Side-chain changes in a minibinder against a bacterial glutamine amidotransferase

Target, para-aminobenzoate/anthranilate synthase glutamine amidotransferase component II: MILMIDNYDSFTYNLVQYLKCLKEEVLTYRNDSIGLEEIEKLKPDMIVLSPGPCTPNESGICKDIIKNFRTTPILGICLGHQTIGYSFGANIIKAKEPVHGKVSPIIHTNRGVFRNLPNPLKVTRYHSLIIEKESLPDFLEITAETIEGEIMGIRHKKYLIEGVQFHPESILTECGMDILKNFLVESKIKSK

Starting binder, 64 residues: QSKEEKLERLIGIFVVNARTFKAMSDYVKADPGYEKAIDNAIMHYADLVELKKQIKEAIKEILQ

Modelled complex:
């Protein structure tokens, strides 16, 4: 089953619905409604960190999850993606131009969640913050960027921990279901 | 995925979006100066417009 950590975001239910369409059982808790001991008892097959307002410092248990469940597949969306970068030592900075619900192209590496997807890919973005590229540690790789070079995807080189800055749960994101499916498929392979 | 399963999926996503759009719209009415609630409502509305279009196309595919 999938553990969804809801960072109080209006799109969390969309994300849950897409995962249910992929035939997954999803248990959803707000970022302040579950502790590490409870998560350990649940034994989730993967953890999803939702979008949300504010910064990684206001992401509740998400930082502790990334620190303590590294061998469990983790996917971070928007705020969740930023929290992954932040938890591994990257700086979170203001984007050059805040994005308030725009569809824009990204280029990707055909790795991780982007495996076998069109390139470039049109994605829905809603964010004012980004991961600072220059602060990204060597054990995190960039999997996608805007044409301007802003990070749109990251993955850990050792653990199955990935993030995307954009919203795959928006119907306006090309291949949003395929992005989620790619992570899900890789998580099942890694757990064997 | 069958044509009927695709339509069911699109309708399910539409219902979730419509419910959330209604909630965000009510919040905007209560606090019209809150830019984030306005931005969220706009985003959910944009998704509803696209979902309506895809649902209509899915129905046409079934009725062929």
């Amino acid at each position: 089953m999938i553990l969804m950590i809801d960072n109080y975001d209006s799109f969390t239910y969309n994300l849950v619905q897409y995962l249910k369409c992929l035939k997954e059982e999803v248990l959803t808790y707000r970022n302040d409604s579950i502790g590490l001991e409870e998560i350990e008892k649940l034994k989730p097959d993967m953890i999803v960190l939702s979008p949300g307002p504010c910064t990684p410092n206001e992401s509740g248990i998400c930082k502790d999850i990334i620190k303590n469940f590294r061998t469990t597949p983790i996917l971070g969306i928007c705020l969740g993606h930023q929290t992954i970068g932040y938890s591994f030592g990257a700086n979170i900075i203001k984007a050059k131009e805040p994005v308030h619900g725009k569809v824009s192209p990204i280029i990707h590496t055909n790795r991780g969640v982007f495996r076998n997807l069109p390139n470039p890919l049109k994605v829905t973005r809603y964010h004012s913050l980004i991961i600072e590229k220059e602060s990204l540690p060597d054990f995190l790789e960039i999997t996608a960027e805007t044409i301007e070079g802003e990070i749109m995807g990251i993955r850990h080189k050792k653990y199955l921990i990935e993030g995307v800055q954009f919203h795959p749960e928006s119907i306006l994101t090309e291949c949003g279901m395929d992005i989620l499916k790619n992570f899900l498929v890789e998580s099942k392979i890694k757990s064997k | 995925q069958s044509k009927e399963e695709k339509l069911e999926r699109l309708i399910g996503i539409f219902v979730v979006n419509a419910r959330t759009f209604k909630a965000m719209s009510d919040y905007v009415k209560a606090d019209p100066g809150y830019e984030k609630a306005i931005d969220n409502a706009i985003m959910h509305y944009a998704d509803l417009v696209e979902l309506k279009k895809q649902i209509k196309e899915a129905i046409k595919e079934i009725l062929q």

The target site includes helical residues Ser10, Phe11, Tyr13, Asn14, Gln17, Tyr18 and Cys21, strand residues His100 and Tyr126, and loop residues Asp9, Pro53 and Ser170 to Leu172. The binder meets it with two helices. All structures and binding effects here are model predictions, not experimental results. Each trial alters the current lead, initially the starting binder.

Problem 1. Binder His44, on helix 2, hydrogen-bonds to target Ser10 and packs against it and Phe11. What does H44Y do?

Solution. It is expected to hurt, and the starting binder stays. No reliable pose emerges; tyrosine may be too long to reproduce histidine's bond.

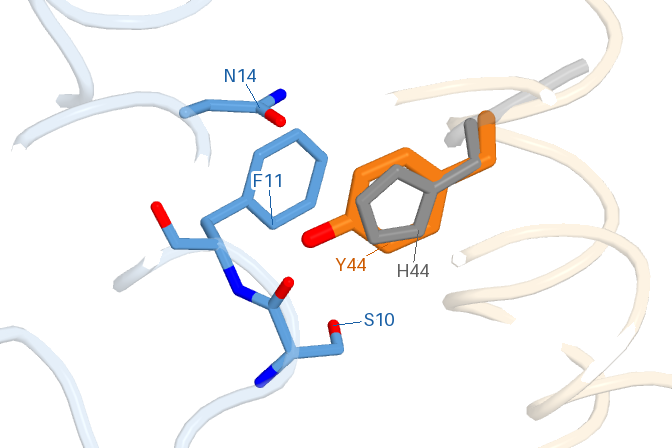
H44Y overlaid on the earlier pose, with the old side chain gray, the new one orange and target Ser10, Phe11 and Asn14 blue. Each close-up shows one of several predicted models, with close polar atoms joined by dashes; the text goes by what most predictions agree on, which may be fewer bonds.

Problem 2. H44V puts a small, branched side chain in place of that histidine beside target Ser10 and Phe11. How does it fare?

Solution. It underperforms in silico and is dropped. Its placement is uncertain, but valine's side chain cannot hydrogen-bond, a plausible cost.

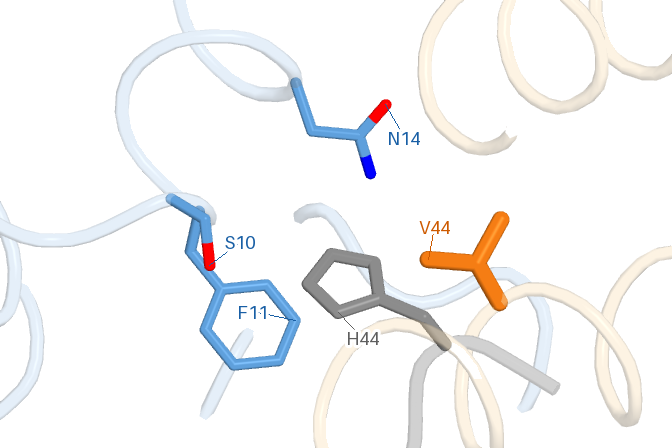
H44V beside target Ser10, Phe11 and Asn14.

Problem 3. Binder Met24, on helix 1, grazes target Ser10. What follows from M24Y?

Solution. The variant underperforms in silico, with no dependable pose. A bulky, rigid ring may fit poorly beside this small polar residue.

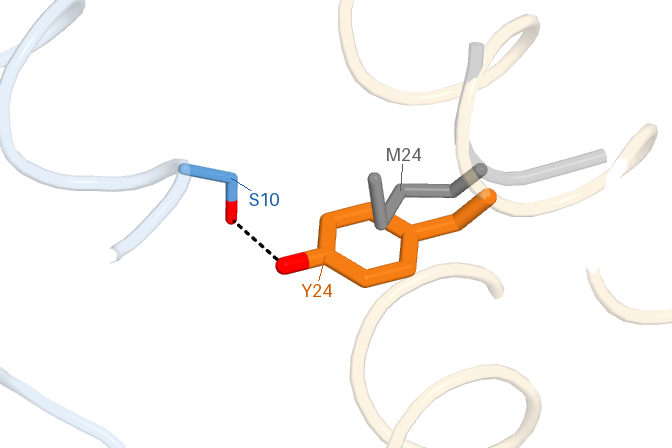
M24Y near target Ser10.

Problem 4. Binder Thr20, on helix 1, rests against target Ser10. How does T20Y compare?

Solution. This change is expected to hurt. The new contacts are unresolved, though tyrosine could crowd a space that accommodates threonine.

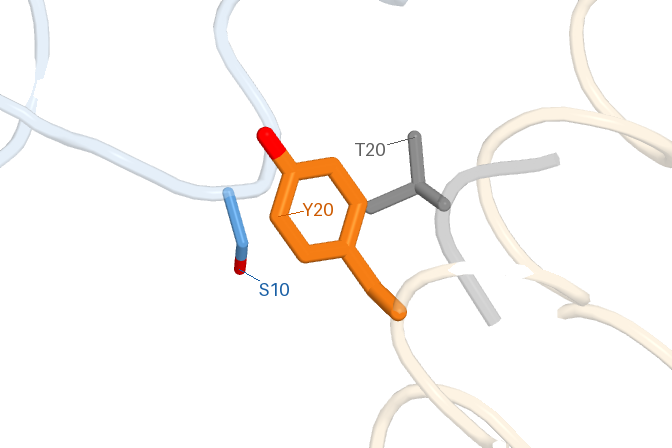
T20Y with target Ser10.

Problem 5. Binder Val16, on helix 1, packs against target Tyr13, Asn14 and Gln17. What is the effect of V16A?

Solution. Alanine underperforms in silico, and the binder cannot be placed with confidence. Trimming valine probably removes packing against the target helix.

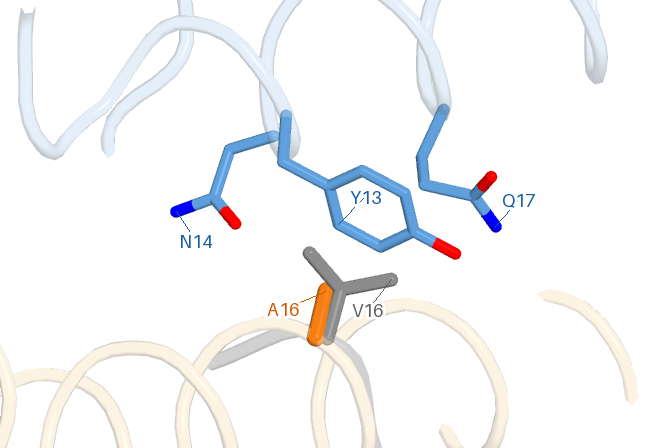
V16A among target Tyr13, Asn14 and Gln17.

Problem 6. Binder Leu51, on helix 2, lies against target Ile171. What happens with L51E?

Solution. It is expected to hurt. The pose is unreliable, but a charged carboxylate is probably a poor partner for isoleucine's hydrocarbon surface.

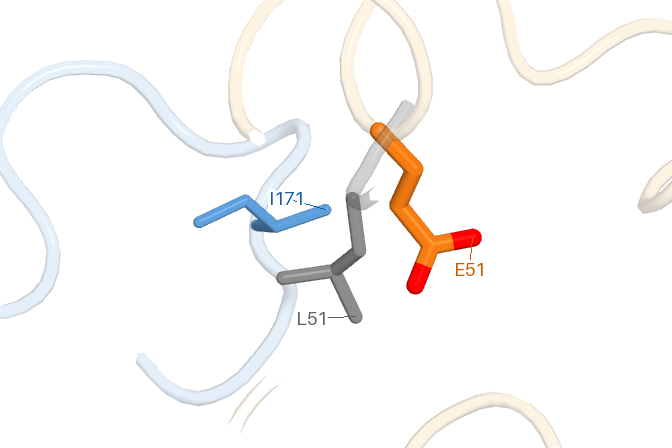
L51E overlaid on the earlier pose, beside target Ile171.

Problem 7. H44L replaces the binder histidine that touches target Ser10 and Phe11 with leucine. Does it help or hurt?

Solution. It underperforms in silico, without a settled pose. Roughly similar bulk apparently does not substitute for histidine's polar ring.

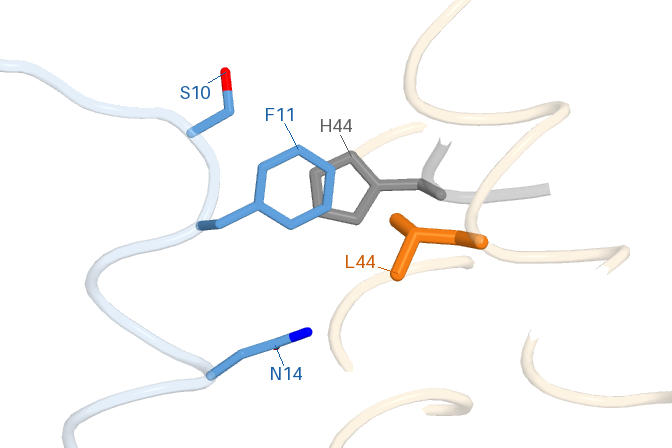
H44L near target Ser10, Phe11 and Asn14.

Problem 8. Binder Asp47, on helix 2, hydrogen-bonds to target Ser170 and packs against it and Ile171. What does D47S do?

Solution. The change is expected to hurt. No trustworthy pose results; serine, shorter and uncharged, may fail to reach the target loop.

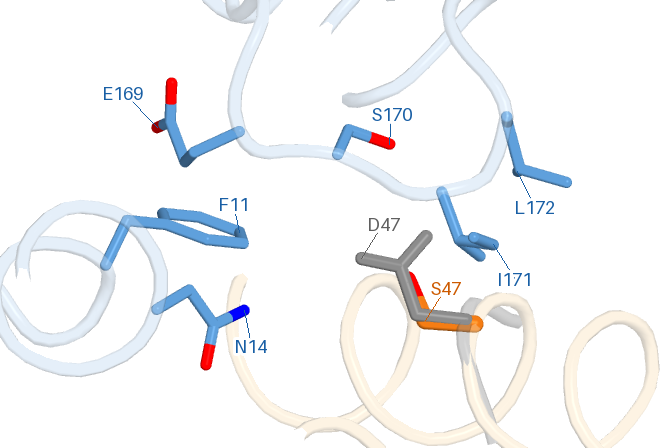
D47S with target Phe11, Asn14 and Glu169 to Leu172.

Problem 9. Binder Ile13, on helix 1, sits against target Tyr18. How does I13K fare?

Solution. Lysine underperforms in silico. Its contacts are uncertain, but a flexible, charged chain likely covers the aromatic ring less well than isoleucine.

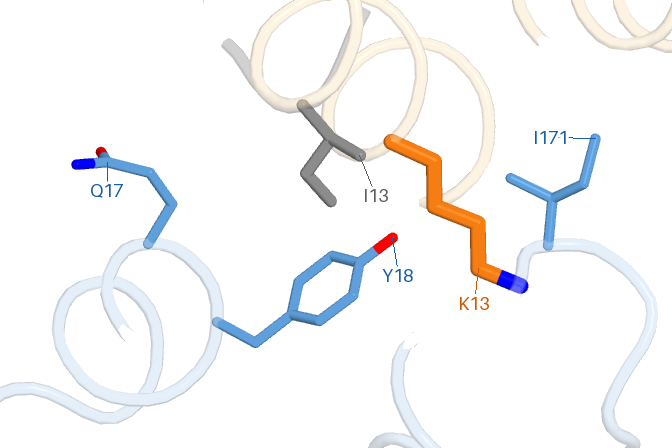
I13K near target Gln17, Tyr18 and Ile171.

Problem 10. Binder Asn17, on helix 1, hydrogen-bonds to target Asn14. What comes of N17S?

Solution. It is expected to hurt, and the pose is in doubt. Serine is polar too, but may be too short to keep the bond.

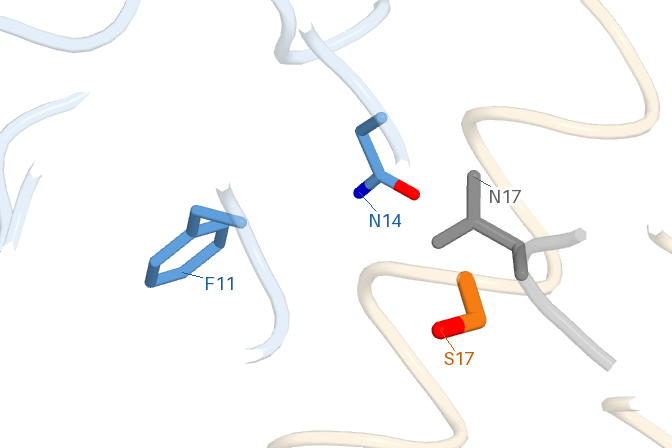
N17S beside target Phe11 and Asn14.

Problem 11. Binder Ala46, on helix 2, only brushes target Leu172. How does A46Y compare?

Solution. It performs about the same in silico, so the starting binder remains the current lead. No reliable pose shows where the ring goes; it may point away from the interface.

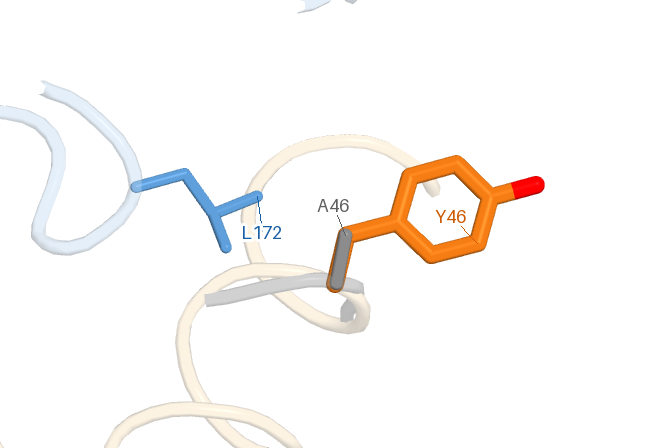
A46Y near target Leu172.

Problem 12. H44N swaps the binder histidine contacting target Ser10 and Phe11 for a polar amide. What is the result?

Solution. It underperforms in silico, with no convincing placement. Asparagine can hydrogen-bond, which suggests that histidine's reach or ring shape also matters.

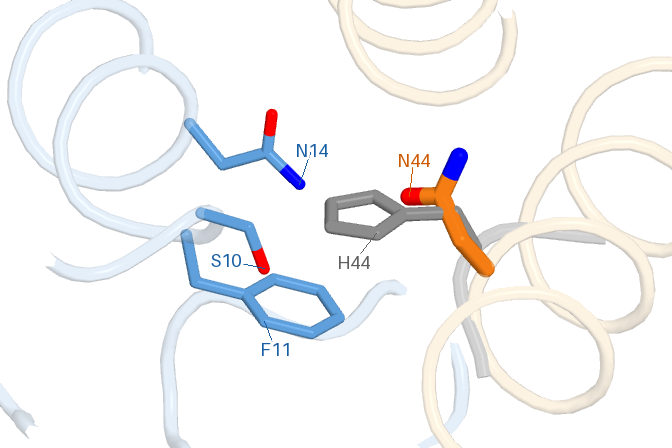
H44N overlaid on the earlier pose, with target Ser10, Phe11 and Asn14.

Problem 13. Binder Arg9, on helix 1, packs against target Cys21. What does R9Q do?

Solution. It far outperforms the starting binder in silico and becomes the current lead. Gln9 still touches target Cys21, so the contacts do not explain the gain. A shorter, neutral side chain may suit this edge of the site better than a long, positive one.

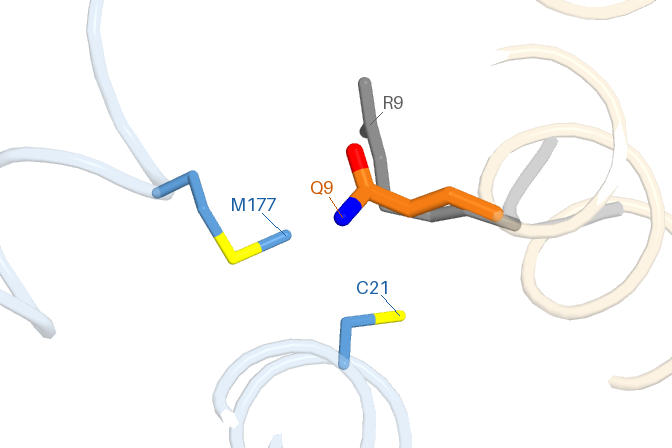
R9Q beside target Cys21 and Met177.

Problem 14. With R9Q in place, binder His44 still bonds to target Ser10 and packs against it and Phe11. How does H44F fare?

Solution. It is expected to hurt greatly, and no dependable pose is found. Phenylalanine keeps a flat ring but lacks histidine's nitrogens, so aromatic character alone seems insufficient.

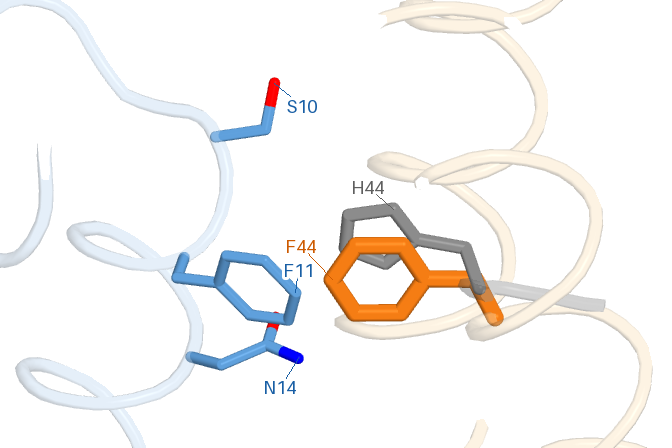
H44F with target Ser10, Phe11 and Asn14.

Problem 15. N17Y replaces the binder asparagine that hydrogen-bonds to target Asn14. What follows?

Solution. The variant underperforms the current lead by a wide margin in silico, and its pose is unresolved. Together with the serine result, this suggests that the position favors asparagine's size and bonding geometry.

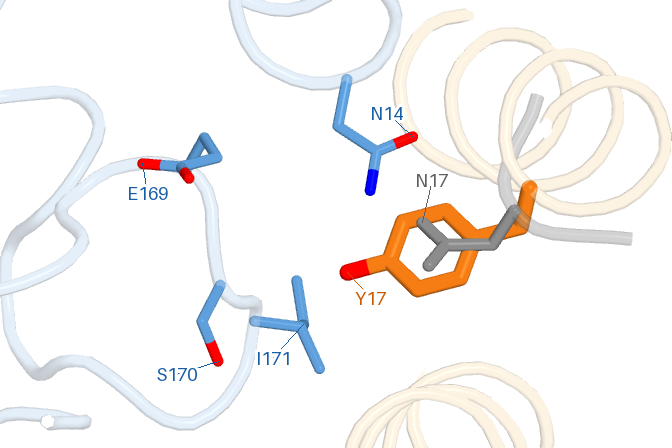
N17Y near target Asn14, Glu169, Ser170 and Ile171.

Problem 16. H44P puts proline where the binder's histidine meets target Ser10 and Phe11. What is the effect?

Solution. It is expected to hurt severely. No credible pose emerges. Proline cannot supply histidine's hydrogen bond and may also distort helix 2.

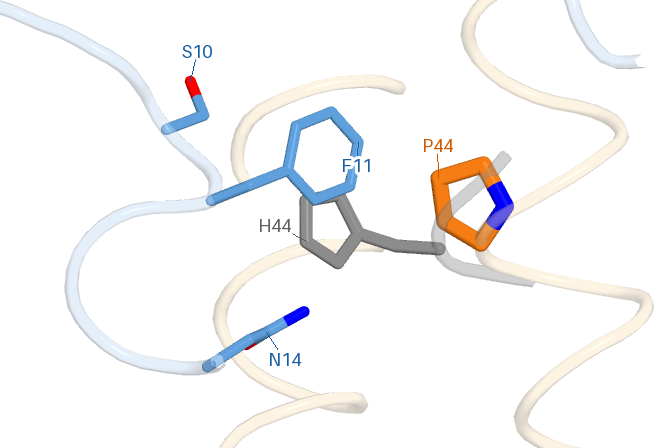
H44P beside target Ser10, Phe11 and Asn14.

Problem 17. In the current lead, binder Met24 on helix 1 packs against target Ser10. How does M24D compare?

Solution. It is expected to help greatly, and joins R9Q in the current lead. Asp24 hydrogen-bonds to target Ser10. Elsewhere, binder Lys36 gains a salt bridge to target Asp9 and regains packing against target Pro53, while binder Asp39 recovers its hydrogen bond to target His100. Binder His44 stops packing against Ser10 but keeps its bond to it.

A short carboxylate probably suits the small, polar serine better than methionine or tyrosine does, and may let helix 2 settle more favorably.

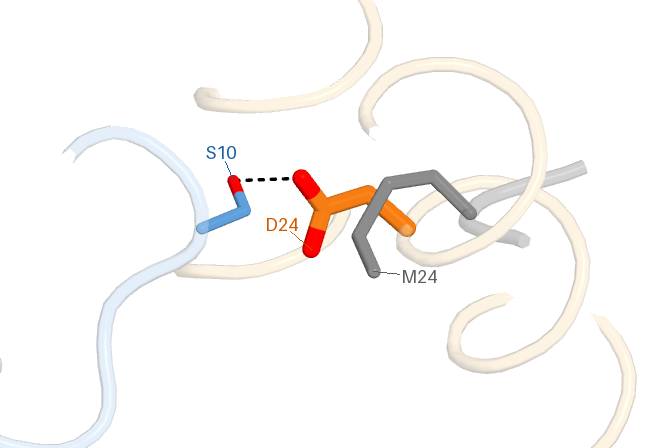
M24D with target Ser10.

Problem 18. Binder His44 now hydrogen-bonds to target Ser10 and packs against target Phe11. What does H44M do?

Solution. It underperforms heavily in silico and is not kept. Met44 still touches target Phe11, but the bond to Ser10 is gone. Binder Lys36 loses its salt bridge to target Asp9 and its contact with Pro53, and binder Asp39 loses its bond to target His100.

New packing appears between binder Lys36, Asn40 and Met43 and target His100, Tyr126 and Lys102, respectively. It apparently cannot make up for the lost polar interactions.

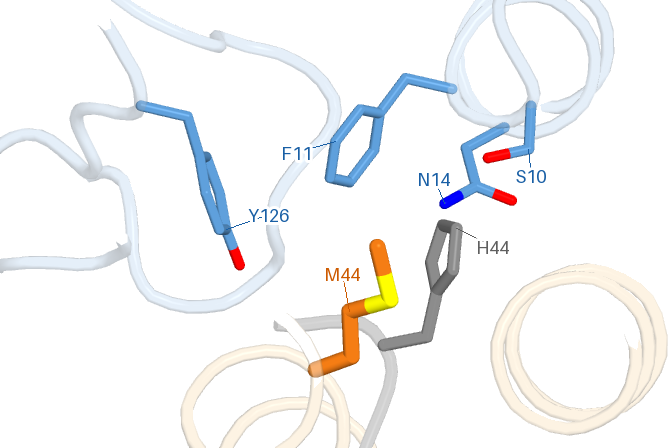
H44M among target Ser10, Phe11, Asn14 and Tyr126.

The best design of the series carries R9Q and M24D, far outperforms the start in silico and has a confidently predicted interface: QSKEEKLEQLIGIFVVNARTFKADSDYVKADPGYEKAIDNAIMHYADLVELKKQIKEAIKEILQ

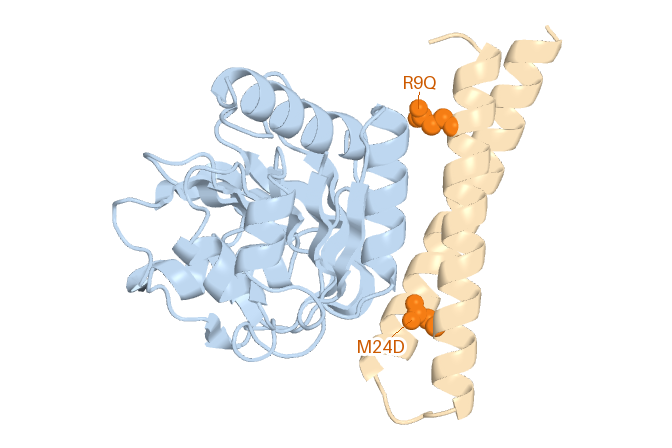
The whole final complex, with the target pale blue, the binder pale orange and the R9Q and M24D side chains as orange spheres.

The predictions favor a closely fitted polar network around target Asp9 and Ser10. Binder Asp24, Asn40 and His44 hydrogen-bond to Ser10, binder Lys36 and Asn40 engage Asp9, and binder Asp39 bonds to target His100 nearby. Histidine is preferred at position 44 over every replacement tried, probably because it combines that bond with packing against target Phe11. Positions 36, 39 and 40 are untested, as is binder Met43 against target Phe11 and Tyr126, so their roles rest on modelled contacts alone.

Along the target helix, the predictions favor glutamine over arginine at binder position 9 and branched hydrophobic side chains at 13 and 16. Asparagine is preferred at 17, although its bond to target Asn14 does not appear in the final model. At the target loop, they favor aspartate at binder position 47 for Ser170 and leucine at 51 for Ile171, while tyrosine at 46 offers no gain. The changes to avoid, on these predictions, are replacing His44, putting bulky tyrosine at 17, 20 or 24, shortening the side chains at 16, 17 or 47, and introducing charge at the hydrophobic positions 13 and 51.